A glutamate projects from a helix of the target, a Sesamum protein containing an RNase H type-1 domain, and places a negative charge beside a hydrophobic patch and an exposed β-strand edge. A 65-residue minibinder was varied against this site, one substitution at a time. Every complex described here was a model, and every binding outcome was a prediction drawn from such models, not a measurement.

Target sequence: MAGTTQEDVPKERPWLLHVDESSTVQGSGAGVVITSPQGEDMEFAIKFDFKSSKNEAEYEALVLGMRMAQDAGASHLLAYSDSRLIVKQVSREYEAKEDSMVQYLQQIEELKTKFKSFQLQQIPKERTLKQIPCQN

Starting binder sequence: SNFLMEYIFDLRPDPGEDVEKVTEAFRRFVEERVKEFGDDYESEFEREDYKDGTTIATVRVRRKQ

Co-folded model of the target and the binder:
């Protein structure tokens, strides 16, 4: 079964993976937060000292985050990125032409097979006004 | 200066989380990435454990001298 998200979600929450561009002192970077079903957060960053695109930093962070979640025992992973391009390239809605992006996609494709379920979604834009209370 | 990139892992685990396993997975991932850069590159691993339970692990990648 290739590329399909499983509908069978366990009663416990999936592992969460958030990737976004992070501010770095001297160059491109990305921040990652991995959240276990119990709510434990693991946080890391990647900092490049040379020019790289925002997309390369976020792809590297996504690959690292997926590998870390898999090694931590995650079977169900829900990932979020603020990059529309990355989300659409991983979903195959957009074509990747750059060699580095193709290589990242190959790694992500392999990593997806390590999970019983995997989804990658774009982080919603700024909050919109909602009638439903956000009373956590 | 001499480093091309730094991979910085900042872990503040809840009690019971296996810090060693997660830190070692992070280290392995980065070491595999360094091999993909080629034989001209190497990495250095550092780890600091803090009394509040925070672990900071850094892998710095540089060109071999």
């Amino acid at each position: 079964m290739a590329g399909t998200t499983q509908e069978d979600v366990p009663k416990e929450r999936p592992w969460l993976l958030h990737v976004d561009e992070s501010s770095t002192v001297q160059g491109s970077g990305a921040g990652v937060v991995i959240t276990s079903p119990q709510g434990e957060d693991m946080e890391f960053a990647i900092k490049f000292d040379f020019k790289s695109s925002k997309n390369e930093a976020e792809y590297e962070a996504l690959v690292l985050g997926m590998r870390m979640a898999q090694d931590a025992g995650a079977s169900h992973l829900l990932a979020y990125s603020d990059s529309r391009l990355i989300v659409k390239q991983v979903s195959r809605e957009y074509e990747a032409k750059e060699d580095s992006m193709v290589q990242y996609l190959q790694q992500i494709e392999e990593l997806k097979t390590k999970f019983k379920s995997f989804q990658l979604q774009q982080i919603p834009k700024e909050r919109t006004l909602k009638q439903i209370p956000c009373q956590n | 200066s001499n480093f091309l990139m730094e991979y910085i892992f900042d872990l503040r685990p809840d009690p019971g989380e296996d810090v060693e396993k997660v830190t070692e997975a992070f280290r392995r991932f980065v070491e595999e990435r360094v091999k993909e850069f080629g034989d001209d590159y190497e990495s250095e691993f550092e780890r600091e454990d803090y009394k509040d339970g925070t672990t900071i692990a850094t892998v710095r990648v540089r060109r071999k001298q």

In the starting model, the binder's first strand ran antiparallel to the target's edge strand, with binder Leu4, Glu6, Ile8 and Asp10 making backbone hydrogen bonds to target Asp49, Lys47, Ala45 and Glu43, respectively. Between them, binder Met5, Tyr7 and Phe9 rested on hydrophobic target side chains. The binder's first helix set Phe26 against target Met68, and its Arg33 joined Tyr7 in contacting the helical glutamate, target Glu60. This design was the current lead when the trials began.

The first trial, p.Phe3Val, left predicted binding essentially unchanged. Binder position 3 lay in a loop just before the first strand, where both phenylalanine and valine only grazed target Asp49. The aromatic ring apparently had little to offer there, and the starting design remained the current lead.

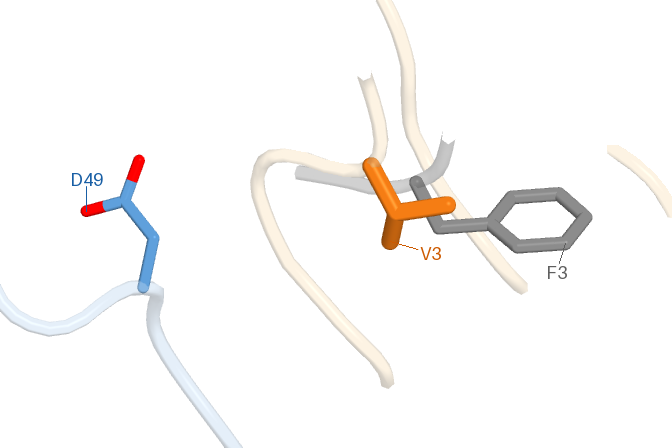
The p.Phe3Val substitution beside target Asp49, with the old side chain in gray, the new one in orange and the target residue in blue. Here and below, any dashes link polar atoms that lie close in one sampled model; the text goes by what most predictions agree on, which may be fewer bonds.

With p.Glu17Ile, predicted binding improved. Glu17, in a binder loop, had held its negative charge close to target Glu40, whereas isoleucine lay against that same residue without any charge. The gain probably came from exchanging repulsion for contact, since even a glutamate offers methylene groups to a nonpolar neighbour. Ile17 was carried forward.

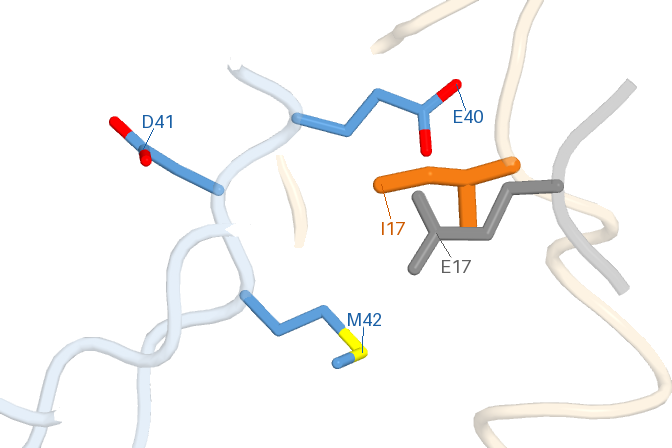
The p.Glu17Ile substitution with target Glu40, Asp41 and Met42.

The calculation was indifferent to p.Glu6Gln. On the binder's first strand, glutamine gave up the salt bridge to target Lys47 but preserved the backbone hydrogen bond to it. Surface salt bridges often contribute little because water competes for both charges, which may have been the case here. Glu6 stayed.

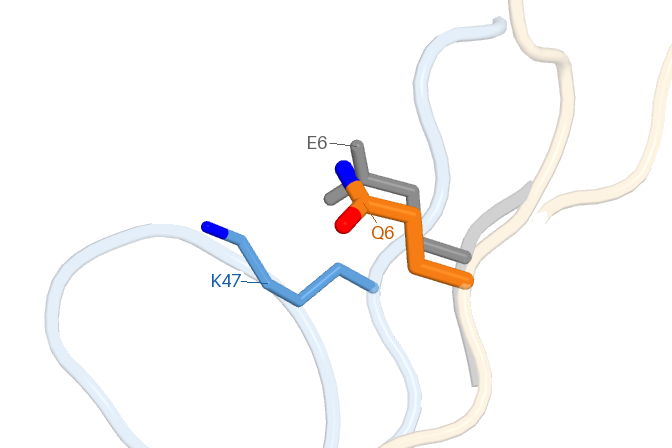
The p.Glu6Gln substitution next to target Lys47.

The p.Arg33Tyr variant was predicted to bind far more weakly. In the current lead, this arginine on the binder's first helix formed a salt bridge with target Glu60 and a hydrogen bond with target Gln107, despite lying near the target's positive Arg67. The tyrosine variant could not be placed reliably on the target, so it offered no contacts to interpret. Lost charge and an awkward ring were both plausible causes, and the substitution was dropped.

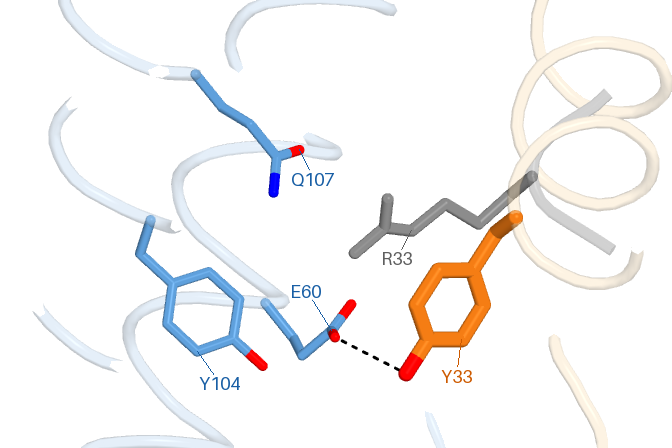
The p.Arg33Tyr substitution with target Glu60, Tyr104 and Gln107.

Next, p.Gly16Lys made no appreciable difference to predicted binding. The binder's loop glycine had scarcely reached target Glu40, and lysine merely brushed that residue and target Gln38. An opposite charge in the neighbourhood did not produce a salt bridge, and the current lead kept its glycine.

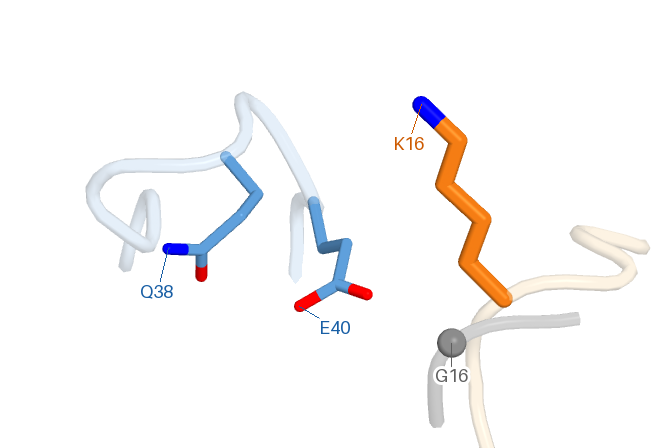
The p.Gly16Lys substitution near target Gln38 and Glu40.

The modelled interaction got weaker with p.Arg33Met. Methionine lay against target Glu60 and Leu64 but lacked the arginine's salt bridge and hydrogen bond. Nearby, binder Val30 gained contact with target Leu64, while binder Tyr7 lost its packing against target Glu60. Nonpolar contact seemed a poor replacement for charge pairing, so Arg33 was retained.

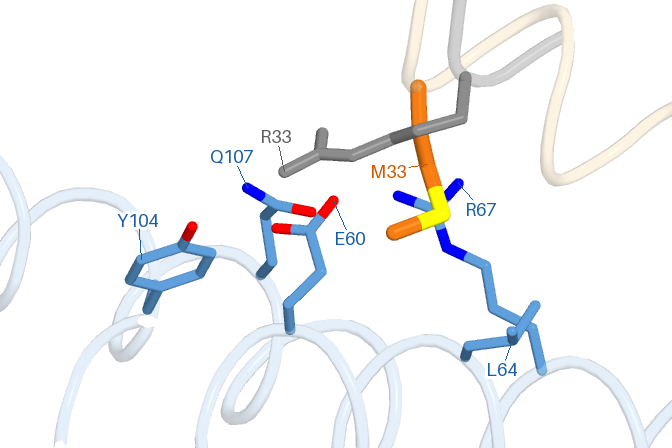
The p.Arg33Met substitution among target Glu60, Leu64, Arg67, Tyr104 and Gln107.

Predicted binding was about the same after p.Phe3Trp. The larger ring still only skimmed target Asp49, as phenylalanine and valine had done. This suggested that binder position 3 lay too far toward the rim for size to matter, and tryptophan was not adopted.

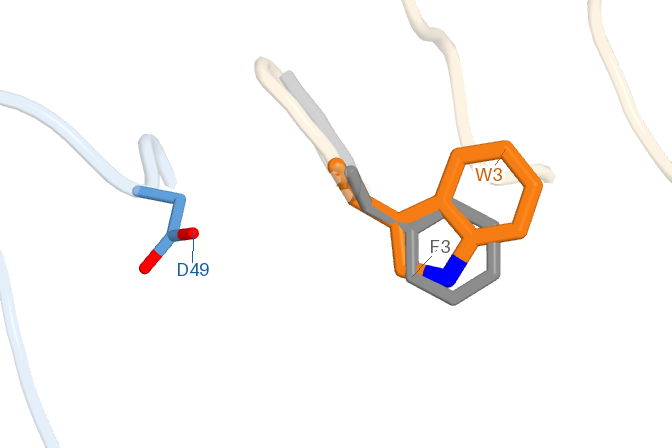
The p.Phe3Trp substitution beside target Asp49.

The p.Asp10Lys substitution was expected to enhance affinity. Lysine maintained the binder strand's backbone hydrogen bond to target Glu43 and also reached target Pro133. Elsewhere, salt bridges appeared between binder Arg12 and target Glu43, and between binder Glu32 and target Arg67. A positive side chain probably suited this acidic stretch of the target better than a negative one, and Lys10 joined Ile17 in the current lead.

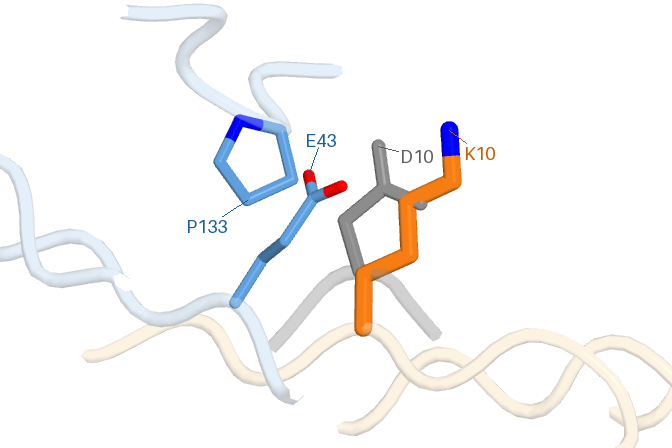
The p.Asp10Lys substitution with target Glu43 and Pro133.

The calculation disfavored p.Arg33Thr. Short, neutral threonine hardly reached target Glu60 or Arg67, and the salt bridge to Glu60 and hydrogen bond to target Gln107 were gone. Along the helix, binder Phe29 left target Val63 and Leu64 for Asp71, and binder Phe26 picked up target Met68. As with methionine, the missing charge pair was the likeliest cause, and arginine stayed.

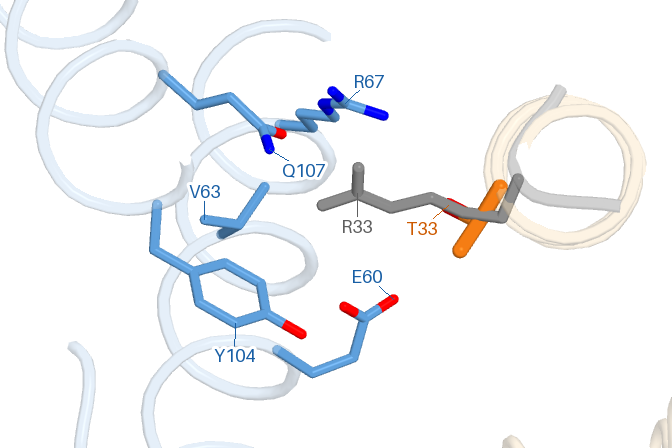
The p.Arg33Thr substitution among target Glu60, Val63, Arg67, Tyr104 and Gln107.

With p.Leu4Val, the modelled interaction held steady. Valine preserved the binder strand's backbone hydrogen bond to target Asp49 but lost the leucine's contact with target Phe50. That side-chain contact appeared dispensable, though removing it brought no advantage, and Leu4 was kept.

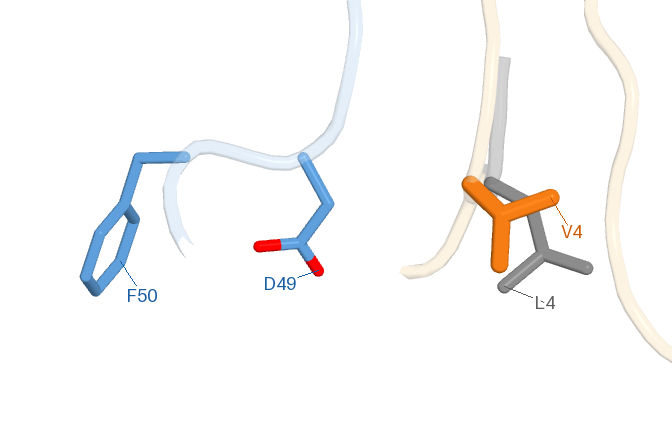
The p.Leu4Val substitution next to target Asp49 and Phe50.

The p.Ile8Leu trial also left predicted affinity much as it was. Both isomers made the backbone hydrogen bond to target Ala45, while the side-chain contact moved from target Lys47 to Ala45. One contact seemingly stood in for the other in the middle of the binder strand, and Ile8 remained.

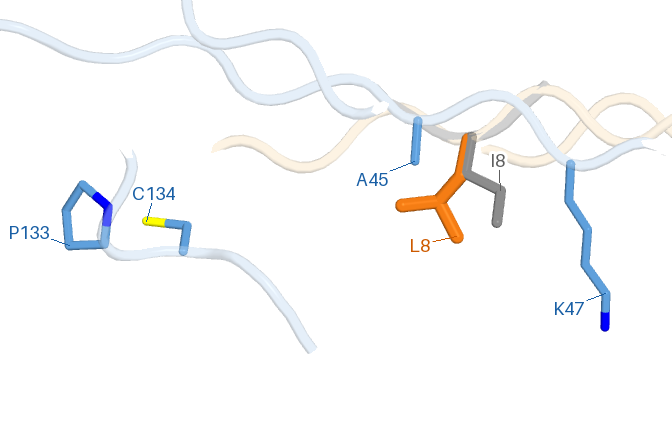
The p.Ile8Leu substitution with target Ala45, Lys47, Pro133 and Cys134.

Tried again with Lys10 now present, p.Glu6Gln was neither favored nor disfavored by the calculation. This time binder Glu6 had no salt bridge to lose, and glutamine made the same backbone hydrogen bond to target Lys47. The bridge from binder Arg12 to target Glu43 disappeared without evident cost, suggesting that it was not essential to the earlier gain from Lys10. The current lead stood.

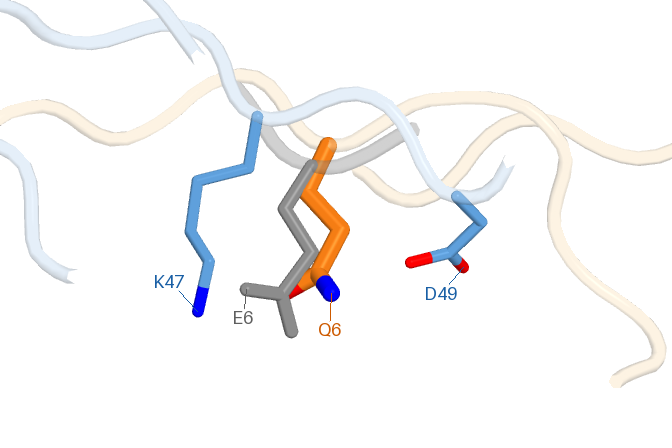
The p.Glu6Gln substitution near target Lys47 and Asp49.

Predicted binding was reduced by p.Lys10Glu. The backbone hydrogen bond to target Glu43 survived, but the contact with target Pro133 was lost and the new carboxylate sat close to that of Glu43. Both acidic residues had now fared worse than lysine at binder position 10, which supported an electrostatic explanation, although the proline contact might also have helped. Lys10 was retained.

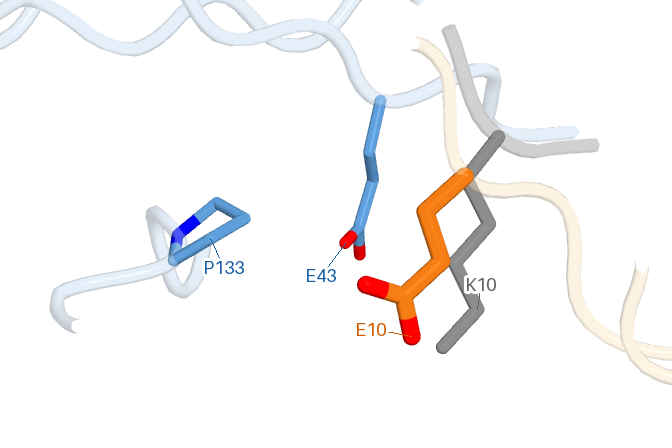
The p.Lys10Glu substitution with target Glu43 and Pro133.

The p.Phe26Lys variant was predicted to bind about as tightly as the current lead. The phenylalanine on the binder helix had rested on target Phe44, whereas lysine lay against target Met68 and the binder shifted on the target. Binder Tyr7, Phe9 and Phe29 gained contacts with target Leu64, Met68 and Asp71, respectively, and binder Asp14 escaped the like charge of target Glu40. Meanwhile, binder Val22 lost target Met42 and binder Phe29 lost target Val63. Gains and losses may have cancelled, and the substitution was not carried forward.

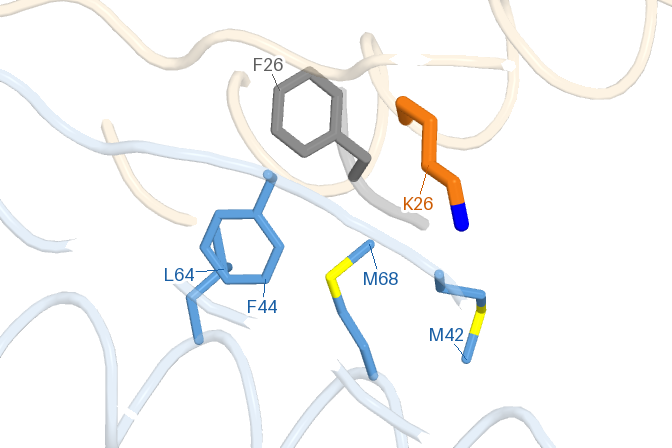
The p.Phe26Lys substitution among target Met42, Phe44, Leu64 and Met68.

With p.Phe29Ile, the modelled interaction got much stronger. Phenylalanine on the binder helix had contacted target Val63, Leu64 and Arg67, while isoleucine settled farther along the target helix, against Arg67, Met68 and Asp71. Binder Met5 gained contact with target Glu60, and binder Phe26 with target Met68. The salt bridge from binder Glu32 to target Arg67 and the hydrogen bond from binder Arg33 to target Gln107 were lost. A smaller hydrophobic side chain may have let the helices fit together better, outweighing those polar losses. Ile29 entered the current lead.

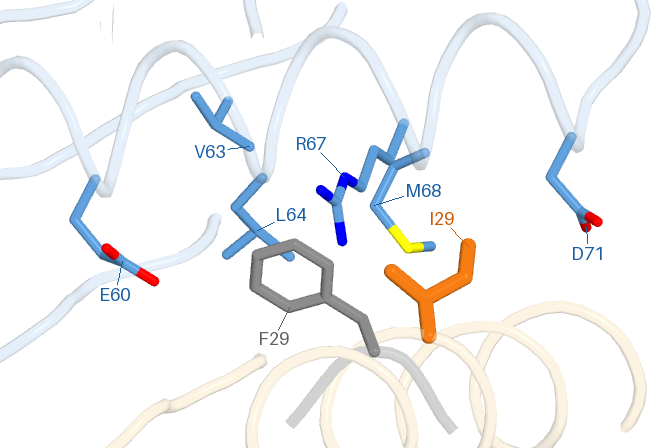
The p.Phe29Ile substitution with target Glu60, Val63, Leu64, Arg67, Met68 and Asp71.

The p.Ile29Lys substitution was expected to reduce affinity. Lysine still touched target Met68 and Asp71, but it formed no salt bridge with the aspartate and lost contact with target Arg67. Binder Phe26 came away from target Met68, although binder Tyr7 and Val30 reached target Leu64. A flexible, charged chain probably filled this space less well than compact isoleucine, which was kept.

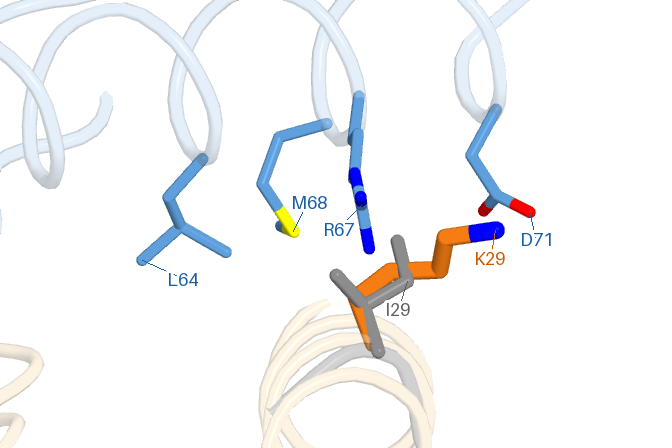
The p.Ile29Lys substitution among target Leu64, Arg67, Met68 and Asp71.

Predicted binding was effectively unchanged by p.Met5Leu. Leucine maintained the binder strand's contact with target Phe48 but did not extend to target Glu60 as methionine had. Either hydrophobic side chain appeared adequate for covering the aromatic ring, and Met5 stayed.

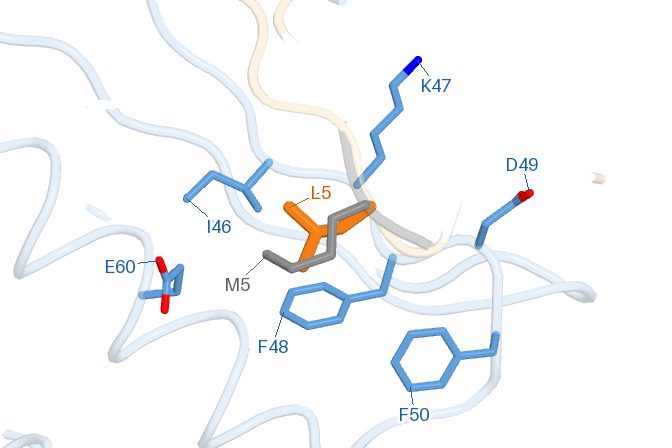
The p.Met5Leu substitution with target Ile46, Lys47, Phe48, Asp49, Phe50 and Glu60.

The calculation strongly disfavored p.Arg33His. Histidine touched target Glu60 and hydrogen-bonded to it, but the salt bridge was lost. Being shorter than arginine and mostly uncharged at neutral pH, it probably could not provide the same attraction. Both ring-bearing replacements at binder position 33 incurred large penalties, hinting that shape mattered too, though the contacts alone did not explain the size of the drop. Arg33 was retained.

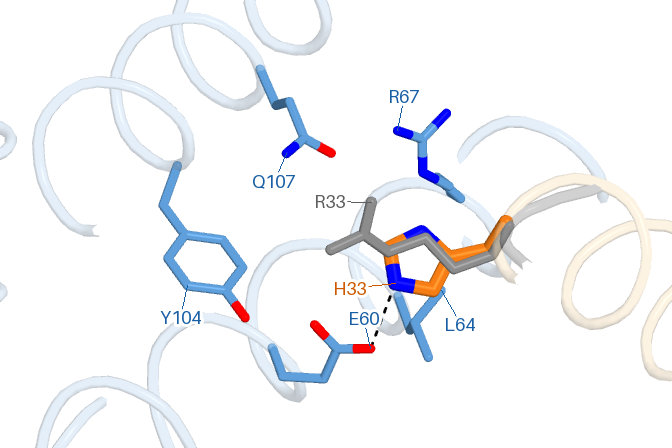
The p.Arg33His substitution among target Glu60, Leu64, Arg67, Tyr104 and Gln107.

The best design overall was therefore p.Asp10Lys+p.Glu17Ile+p.Phe29Ile. It was predicted to bind far more tightly than the starting binder, and its interface was modelled with confidence.

Final binder sequence: SNFLMEYIFKLRPDPGIDVEKVTEAFRRIVEERVKEFGDDYESEFEREDYKDGTTIATVRVRRKQ

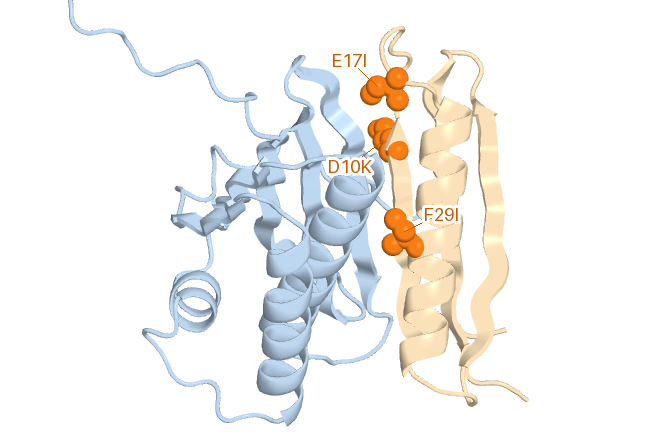
The whole final complex, with the target in pale blue, the binder in pale orange and the side chains that differ from the start as orange spheres.

Taken together, the predictions favored a binder that paired a strand with the target's exposed edge and laid a helix alongside it. Binder positions 4, 6, 8 and 10 supplied the backbone hydrogen bonds, while Met5, Tyr7 and Phe9 covered target Phe48, Ile46 and Phe44. Conservative substitutions at binder positions 4, 5, 6 and 8 were tolerated, and those at loop positions 3 and 16 made little difference. Position 26 accepted lysine with a shift in pose, and positions 7 and 9 were not tested.

The clearest preferences lay on the binder helix, where the calculation favored a long, positive arginine at position 33 to pair with target Glu60, and a compact, hydrophobic isoleucine at position 29 against target Arg67, Met68 and Asp71. Near the target's acidic Glu43 and Glu40, it favored a positive side chain at binder position 10 and a nonpolar one at 17. The choices to avoid, according to the predictions, were acidic residues at 10 or 17, phenylalanine or lysine at 29, and neutral or aromatic replacements for Arg33.